# Mutating a nanobody against a Hanstruepera lipocalin-like protein

The target is a lipocalin-like domain-containing protein from Hanstruepera: MKVLLSLFFTFVVISAYSQNIAIEGTYEFKLATSNAVIEDILILNADGTFTFHEYDKHEGGVPPERNTFGKGKWKLENQIVTFLVSESDIVEKYTLDFNNSKARFIVKSPRDKSDKVVPTSLKFFKSDVFWIVKRNFIKK

The starting nanobody, numbered sequentially rather than by an antibody scheme: QVQLQESGGGLVQPGGSLRLSCAASGDIFRIKQIGWYRQSPGKQRELVATIQSGVVGGHVYSVKGRFTISRENAKNAWYLQMNSLKPEDTGVYYCHARDFLLQSSWGQGTQVTVSS

The predicted pose of the binder on its target:
């Protein structure tokens, strides 16, 4: 009885630990049209910080090219990443404030034995910065 | 598509103030940037101010601190506060939206007349 419970707990811990290790890194969203380019880079650091950079270029825009930066902290809970931006994080070029924005961490379950390809990604589903909602950031 | 409706224009004395409103409807989740433009008689339309969704603070061009752009998130509305108005500020003021795919939408315009 106790040996079976011990093996079960060990397996659960390994699975959860695997998912946590996989989330840190660089995530990208890219969109190109005939008259515009958008390139977003979201970096989740191991120390619980993040940085965000959007480059956009638009034919006939004013300005024609823009660079927008954000930074703060991130927390993972139940496959949901919450972004935390404080007043001290709004400084110099870092003017983007998506405090309390939420993204779902999408990864192929370790228990899914199919040949289905599931790219690791972060998909935003809640933000006061409404244009980031539904963007899916693919891990590099 | 996004639809824009300006309001708040009118006749005002030099030194007075007006607050223009731009209300957005339709696919508003697509709006990434709002701009105010004005067109004076006999001149080309010029950029006055912009504000980008999610960025703290707006940017105002060529009016030396007399105008302020702001947003009211709950109402999907943007404002141009115009203070210390001068006769040269007379013109039609247009709200402009640029969406996530960088497509443009324009309002119909609202007349601002600064005259003694």
């Amino acid at each position: 009885m106790k040996v079976l419970l011990s093996l079960f707990f060990t397996f659960v811990v390994i699975s959860a630990y695997s998912q946590n290790i996989a989330i840190e890194g660089t995530y990208e969203f890219k969109l190109a049209t005939s008259n515009a380019v958008i390139e977003d880079i979201l970096i989740l650091n191991a120390d619980g910080t993040f940085t965000f950079h959007e480059y956009d270029k638009h034919e006939g825009g004013v300005p024609p090219e823009r660079n927008t930066f954000g930074k703060g902290k991130w927390k993972l809970e139940n496959q949901i990443v919450t972004f935390l931006v404080s007043e001290s994080d709004i400084v110099e070029k870092y003017t983007l404030d998506f405090n309390n924005s939420k993204a779902r961490f999408i990864v192929k379950s370790p228990r899914d034995k199919s040949d289905k390809v599931v790219p690791t990604s972060l998909k935003f589903f809640k933000s006061d910065v409404f244009w980031i909602v539904k963007r899916n950031f693919i891990k590099k | 598509q996004v639809q824009l409706q300006e309001s708040g224009g009118g006749l005002v004395q030099p030194g007075g103030s007006l607050r223009l409103s731009c209300a957005a409807s339709g696919d508003i989740f697509r709006i990434k940037q709002i701009g105010w433009y004005r067109q004076s008689p006999g001149k080309q339309r010029e950029l006055v101010a912009t504000i980008q969704s999610g960025v703290v603070g707006g940017h105002v061009y060529s009016v030396k601190g007399r105008f302020t752009i702001s947003r009211e998130n709950a109402k999907n509305a943007w404002y141009l506060q115009m203070n210390s108005l001068k006769p040269e500020d007379t013109g039609v003021y247009y709200c402009h939206a640029r969406d996530f795919l960088l497509q443009s939408s324009w309002g119909q315009g609202t007349q601002v007349t600064v005259s003694s």

All structures and effects here come from comparing computer predictions, not from measurements.

## Q103G

Q103, in the nanobody's CDR3, has no consistent contact with the target. Does removing its side chain matter?

Predicted affinity increases, and Q103G enters the working design. G103 makes no lasting contact either, but other binder residues shift: R98 trades target H58 for a hydrogen bond to the G60 backbone, Q33 bonds to the backbone of target V62 as L47 leaves that residue, and W78 meets target F130. Glycine's flexibility may let the loop settle differently.

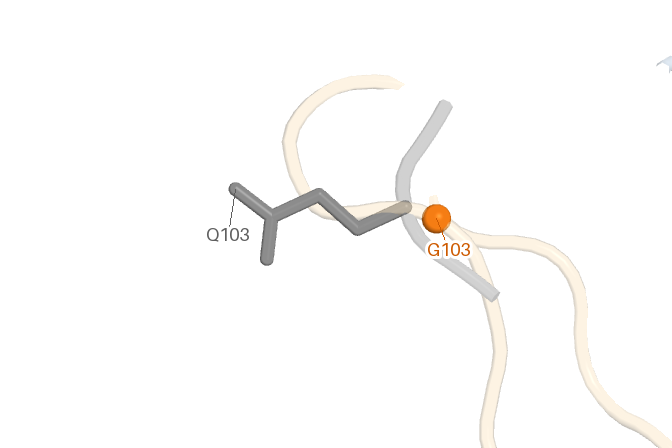
Q103G, with the old side chain gray and the new residue orange; target residues, blue in other close-ups, are too distant to appear. Dashes in these pictures mark polar contacts in a single prediction; a bond that most other predictions lack is treated as absent in the text.

## R98Y

CDR3's R98 now bonds to the backbone of target G60 and rests against G61. How does tyrosine fare there?

The mutation is expected to hurt, so R98 stays. Y98 hydrogen-bonds to target D56 and lies against H58 and R66, but binder Q52 and F100 lose their bonds to target R66 and H58, and W78 leaves target F130. Those losses may outweigh the new contacts.

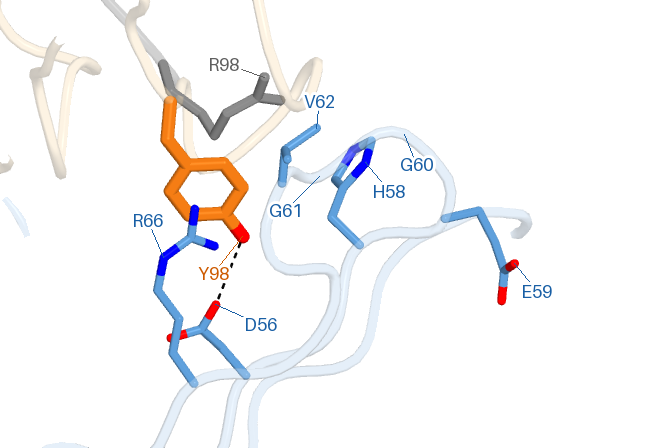
R98Y among target D56, H58, G60, G61 and R66.

## I31Y/G54P/V55Y

In CDR1, I31 grazes target F130 and W131. In CDR2, G54 shares a backbone hydrogen bond with target D97, while V55 brushes T68, T95 and L96. What if they become two tyrosines and a proline?

The result is a large predicted loss, and the model cannot place the nanobody reliably. Proline restricts the backbone and lacks an amide hydrogen, which could disturb the pairing with D97, though any of the three might be responsible.

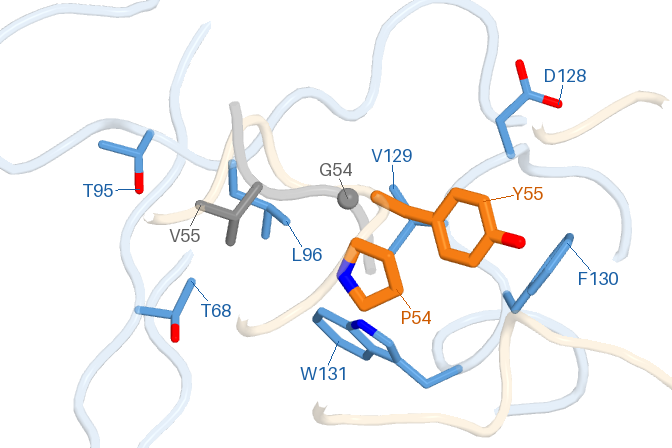
G54P and V55Y, overlaid on the earlier pose, near target T68, T95, L96 and F130.

## K32Y/G54H/V55S

CDR1's K32 forms a salt bridge with target E54 and leans on W131, close to the positive R66 and R135. What follows from changing it along with the backbone-bonded G54 and lightly engaged V55?

This variant is much less likely to bind, by the model, and its pose is uncertain. Tyrosine cannot keep the salt bridge, but its share of the damage is not isolated.

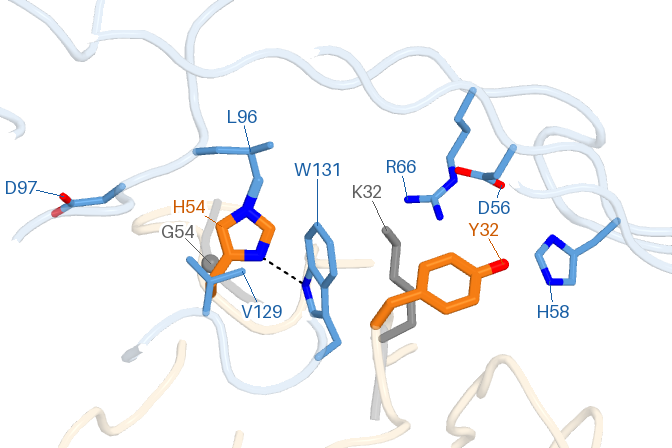
K32Y and G54H near target D56, R66, D97 and W131.

## I31T

Binder I31 only skims target F130 and W131. Does a smaller, polar threonine suit the spot?

Predicted affinity decreases. T31 has no stable contact, binder W78 and Q52 lose interactions with target F130 and R66, and R98 switches from the target's G60 backbone to D56 and H58. Isoleucine may help shape CDR1 despite touching so little.

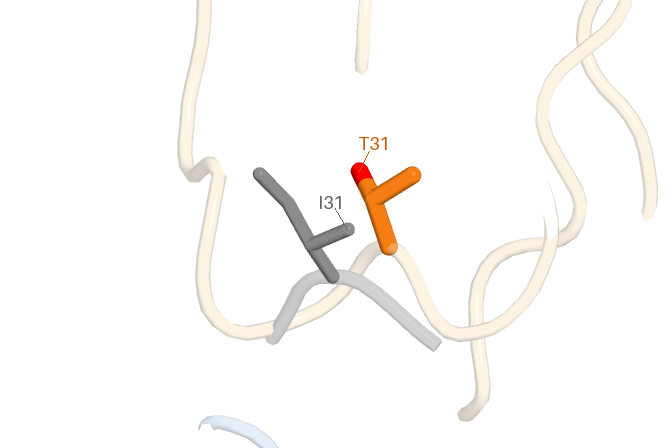
I31T, with no target residue near enough to draw.

## G54T

G54 holds target D97 through its backbone alone. What does adding a threonine side chain do?

It gives what is expected to be a far weaker binder, with no dependable pose. A branched side chain may crowd this close approach between the backbones.

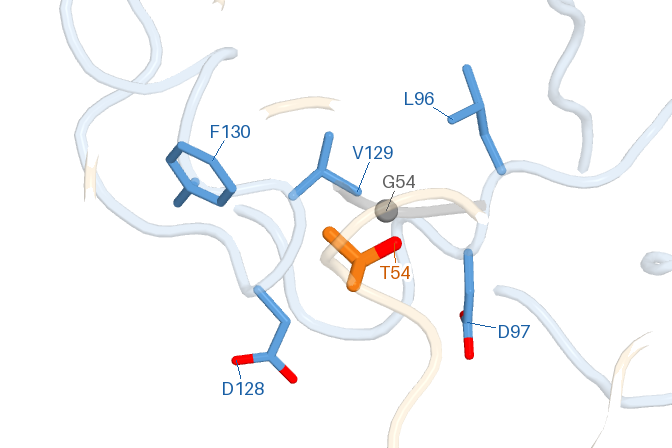
G54T beside target L96, D97, D128, V129 and F130.

## K32F

Binder K32 pairs with target E54 and touches W131, but has like charges nearby. How does a neutral aromatic ring compare?

Predicted affinity falls sharply, and the model finds no convincing arrangement. With both aromatic replacements tried here, the lost salt bridge is a plausible cause, although ring bulk could also matter.

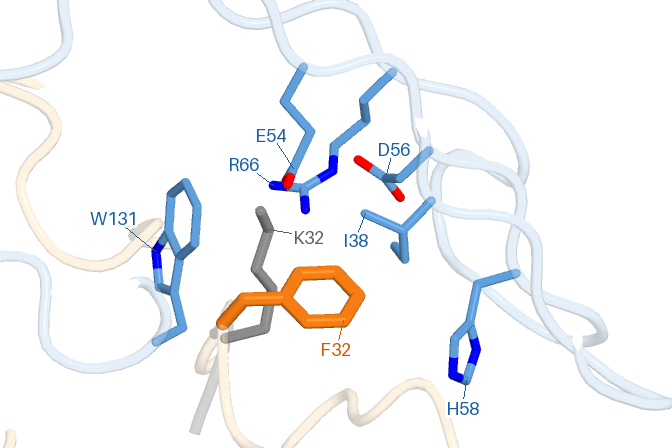
K32F surrounded by target E54, D56, R66 and W131.

## I31V/S53G/F100I

Binder I31 lightly contacts target F130 and W131, and CDR2's S53 hydrogen-bonds to both. CDR3's F100 nestles against target L31, I38 and W131, its backbone bonding to H58. What happens when all three shrink?

The combination is expected to hurt badly, leaving the binding mode unresolved. Losing the serine hydroxyl and the aromatic ring may loosen the hold around W131, but the effects cannot be separated.

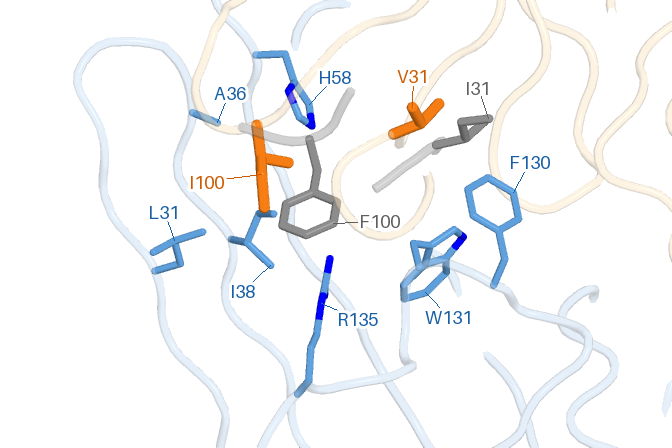
F100I and I31V with target L31, I38, H58, F130 and W131.

## G54A

Alanine adds just a methyl group to G54, the backbone partner of target D97. Does so small a change register?

It brings a large predicted loss, again without a trustworthy pose. Since threonine behaves similarly, the site probably needs glycine's tiny size or its unusual backbone angles.

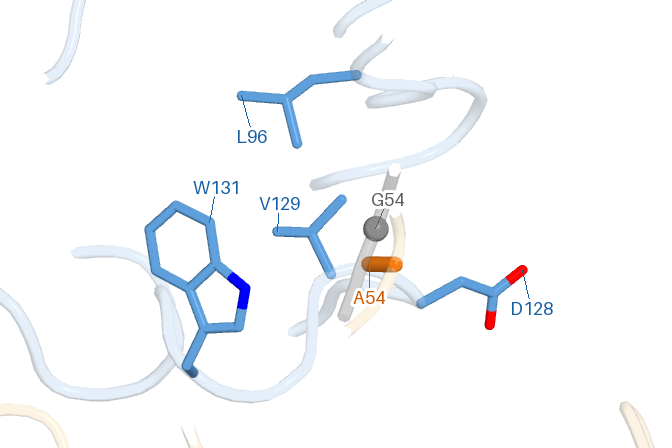
G54A near target L96, D128, V129 and W131.

## V56I

CDR2's V56 sits against target I90 and pairs backbones with T95. What does one extra carbon do?

The variant is less likely to bind, by the model. I56 keeps both interactions and also reaches target D97, so the contacts do not explain the decline.

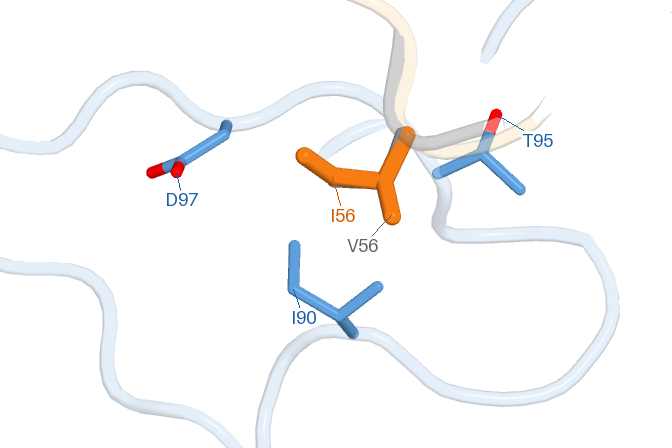
V56I with target I90, T95 and D97.

## V56L

Leucine branches farther from the backbone than valine. How does it do in V56's place, against target I90 and T95?

Predicted affinity decreases steeply. L56 makes the same contacts as isoleucine, while binder L101 loses target L31. Both larger residues bring hydrocarbon up to the charged D97, which may be unfavorable, but why leucine costs more is unclear.

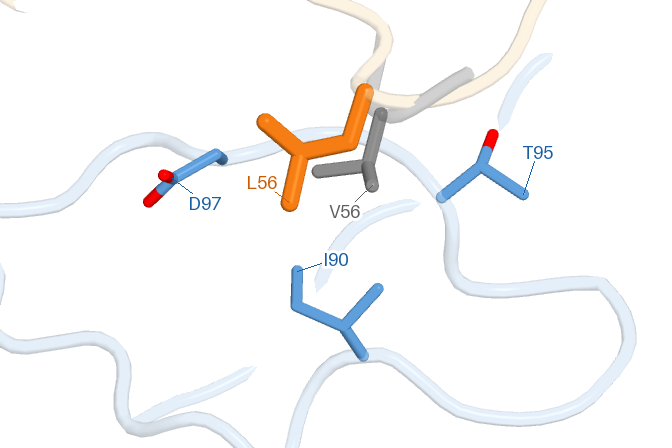
V56L with target I90, T95 and D97.

## I28K/F29N/S53G

CDR1's I28 and F29 rest on target F130 and V133, respectively, and S53 bonds to F130 and W131. What if the first two turn polar and the serine becomes glycine?

A much weaker binder is expected, and no pose is credible. Stripping hydrophobic contacts and a hydroxyl from one patch could account for this, without singling out a mutation.

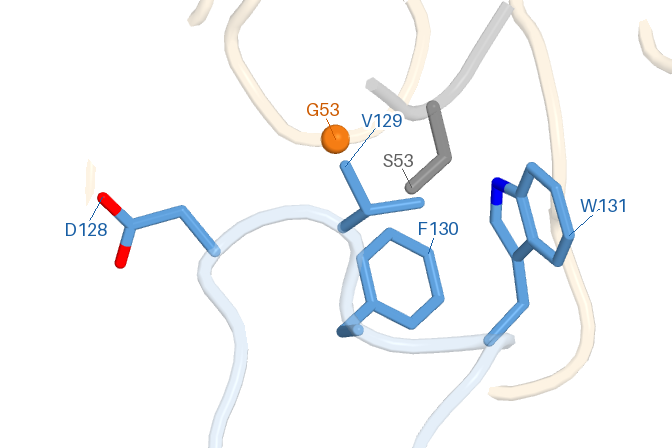
S53G beside target D128, V129, F130 and W131.

## I28F/G54V/V55S

Binder I28 touches target F130, G54 bonds to D97, and V55 lies loosely by T68, T95 and L96. What comes of enlarging the first two and making the third polar?

The predicted loss is large, and the nanobody's placement is uncertain. Given the single mutations at G54, valine there is a likely contributor. The working design still carries only Q103G.

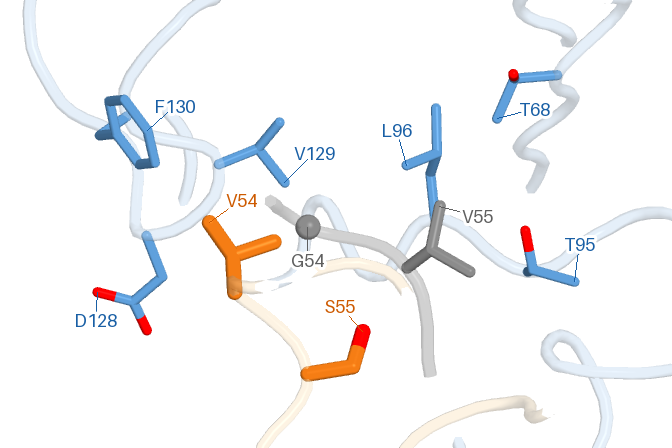
G54V and V55S near target T68, T95, L96 and F130.

## S53T/R98Y/F100P

Binder S53 bonds to target F130 and W131, R98 engages G60 and G61, and F100 contacts L31, I38, W131 and H58. How do threonine, tyrosine and proline fare together?

They produce a predicted gain, and all three join the working design. T53 lies against target F130 and W131, keeping the backbone bond to W131. Y98 bonds to target D56 and contacts H58, G61 and R66, while P100 meets I38 and D56. The backbones of binder L101 and G103 now bond to H58, and K32 bonds to target T68, although Q33 loses its hydrogen bonds.

R98Y alone was expected to hurt, so context matters. Proline may reshape CDR3 to suit tyrosine, or threonine may compensate elsewhere; this step cannot tell which.

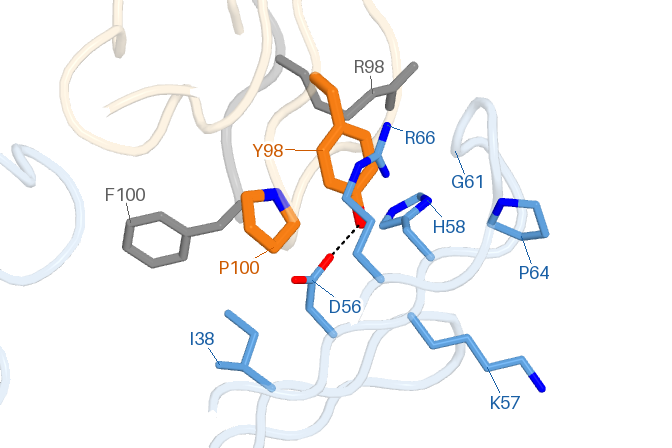
F100P and R98Y among target I38, D56, H58, G61 and R66.

## Q33E

CDR1's Q33 now makes only glancing contact with target V62 and R66. What does a negative charge change?

The mutation is expected to help and is kept. E33 forms a salt bridge with R66, probably the source of the gain, since glutamate adds a complementary charge at nearly the same size. Binder S104 also gains contact with target G61 and loses a side-chain bond to the G60 backbone.

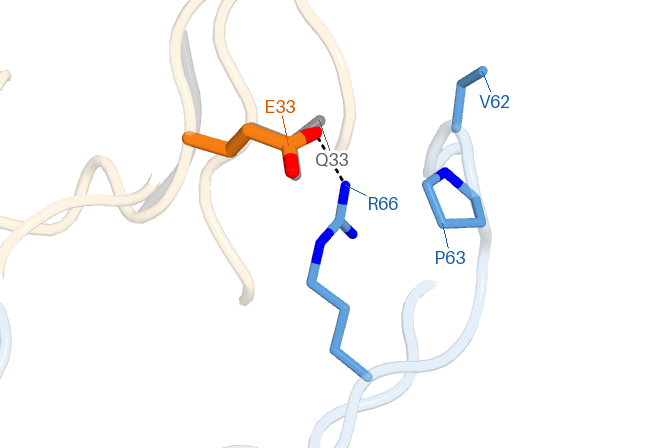
Q33E beside target V62, P63 and R66.

## Q33E/S53T/R98Y/F100P/Q103G

The best design overall has a confidently modelled interface and is expected to be a far stronger binder than the start: QVQLQESGGGLVQPGGSLRLSCAASGDIFRIKEIGWYRQSPGKQRELVATIQTGVVGGHVYSVKGRFTISRENAKNAWYLQMNSLKPEDTGVYYCHAYDPLLGSSWGQGTQVTVSS

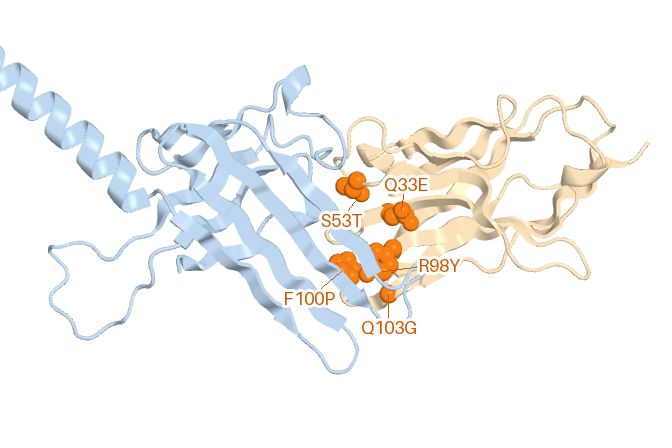
The final complex, with the target pale blue, the binder pale orange and the mutated side chains as orange spheres.

## What this target wants from a binder

The predictions favor matched charges in CDR1: lysine at 32 for target E54 and D56, and glutamate at 33 for target R66. In CDR2 they favor backbone pairing with target D97 and T95, through glycine at 54 and a compact valine at 56.

Threonine at 53, tyrosine at 98 and proline at 100 are favored as a set, covering target F130 and W131 and the surface around I38, D56 and H58. Glycine is preferred to glutamine at 103, and the hydrophobic L101 covers target L31 and I38.

By the model, the things to avoid are a side chain at 54, larger aliphatic residues at 56, an aromatic ring at 32, threonine at 31, and tyrosine at 98 without its companion mutations.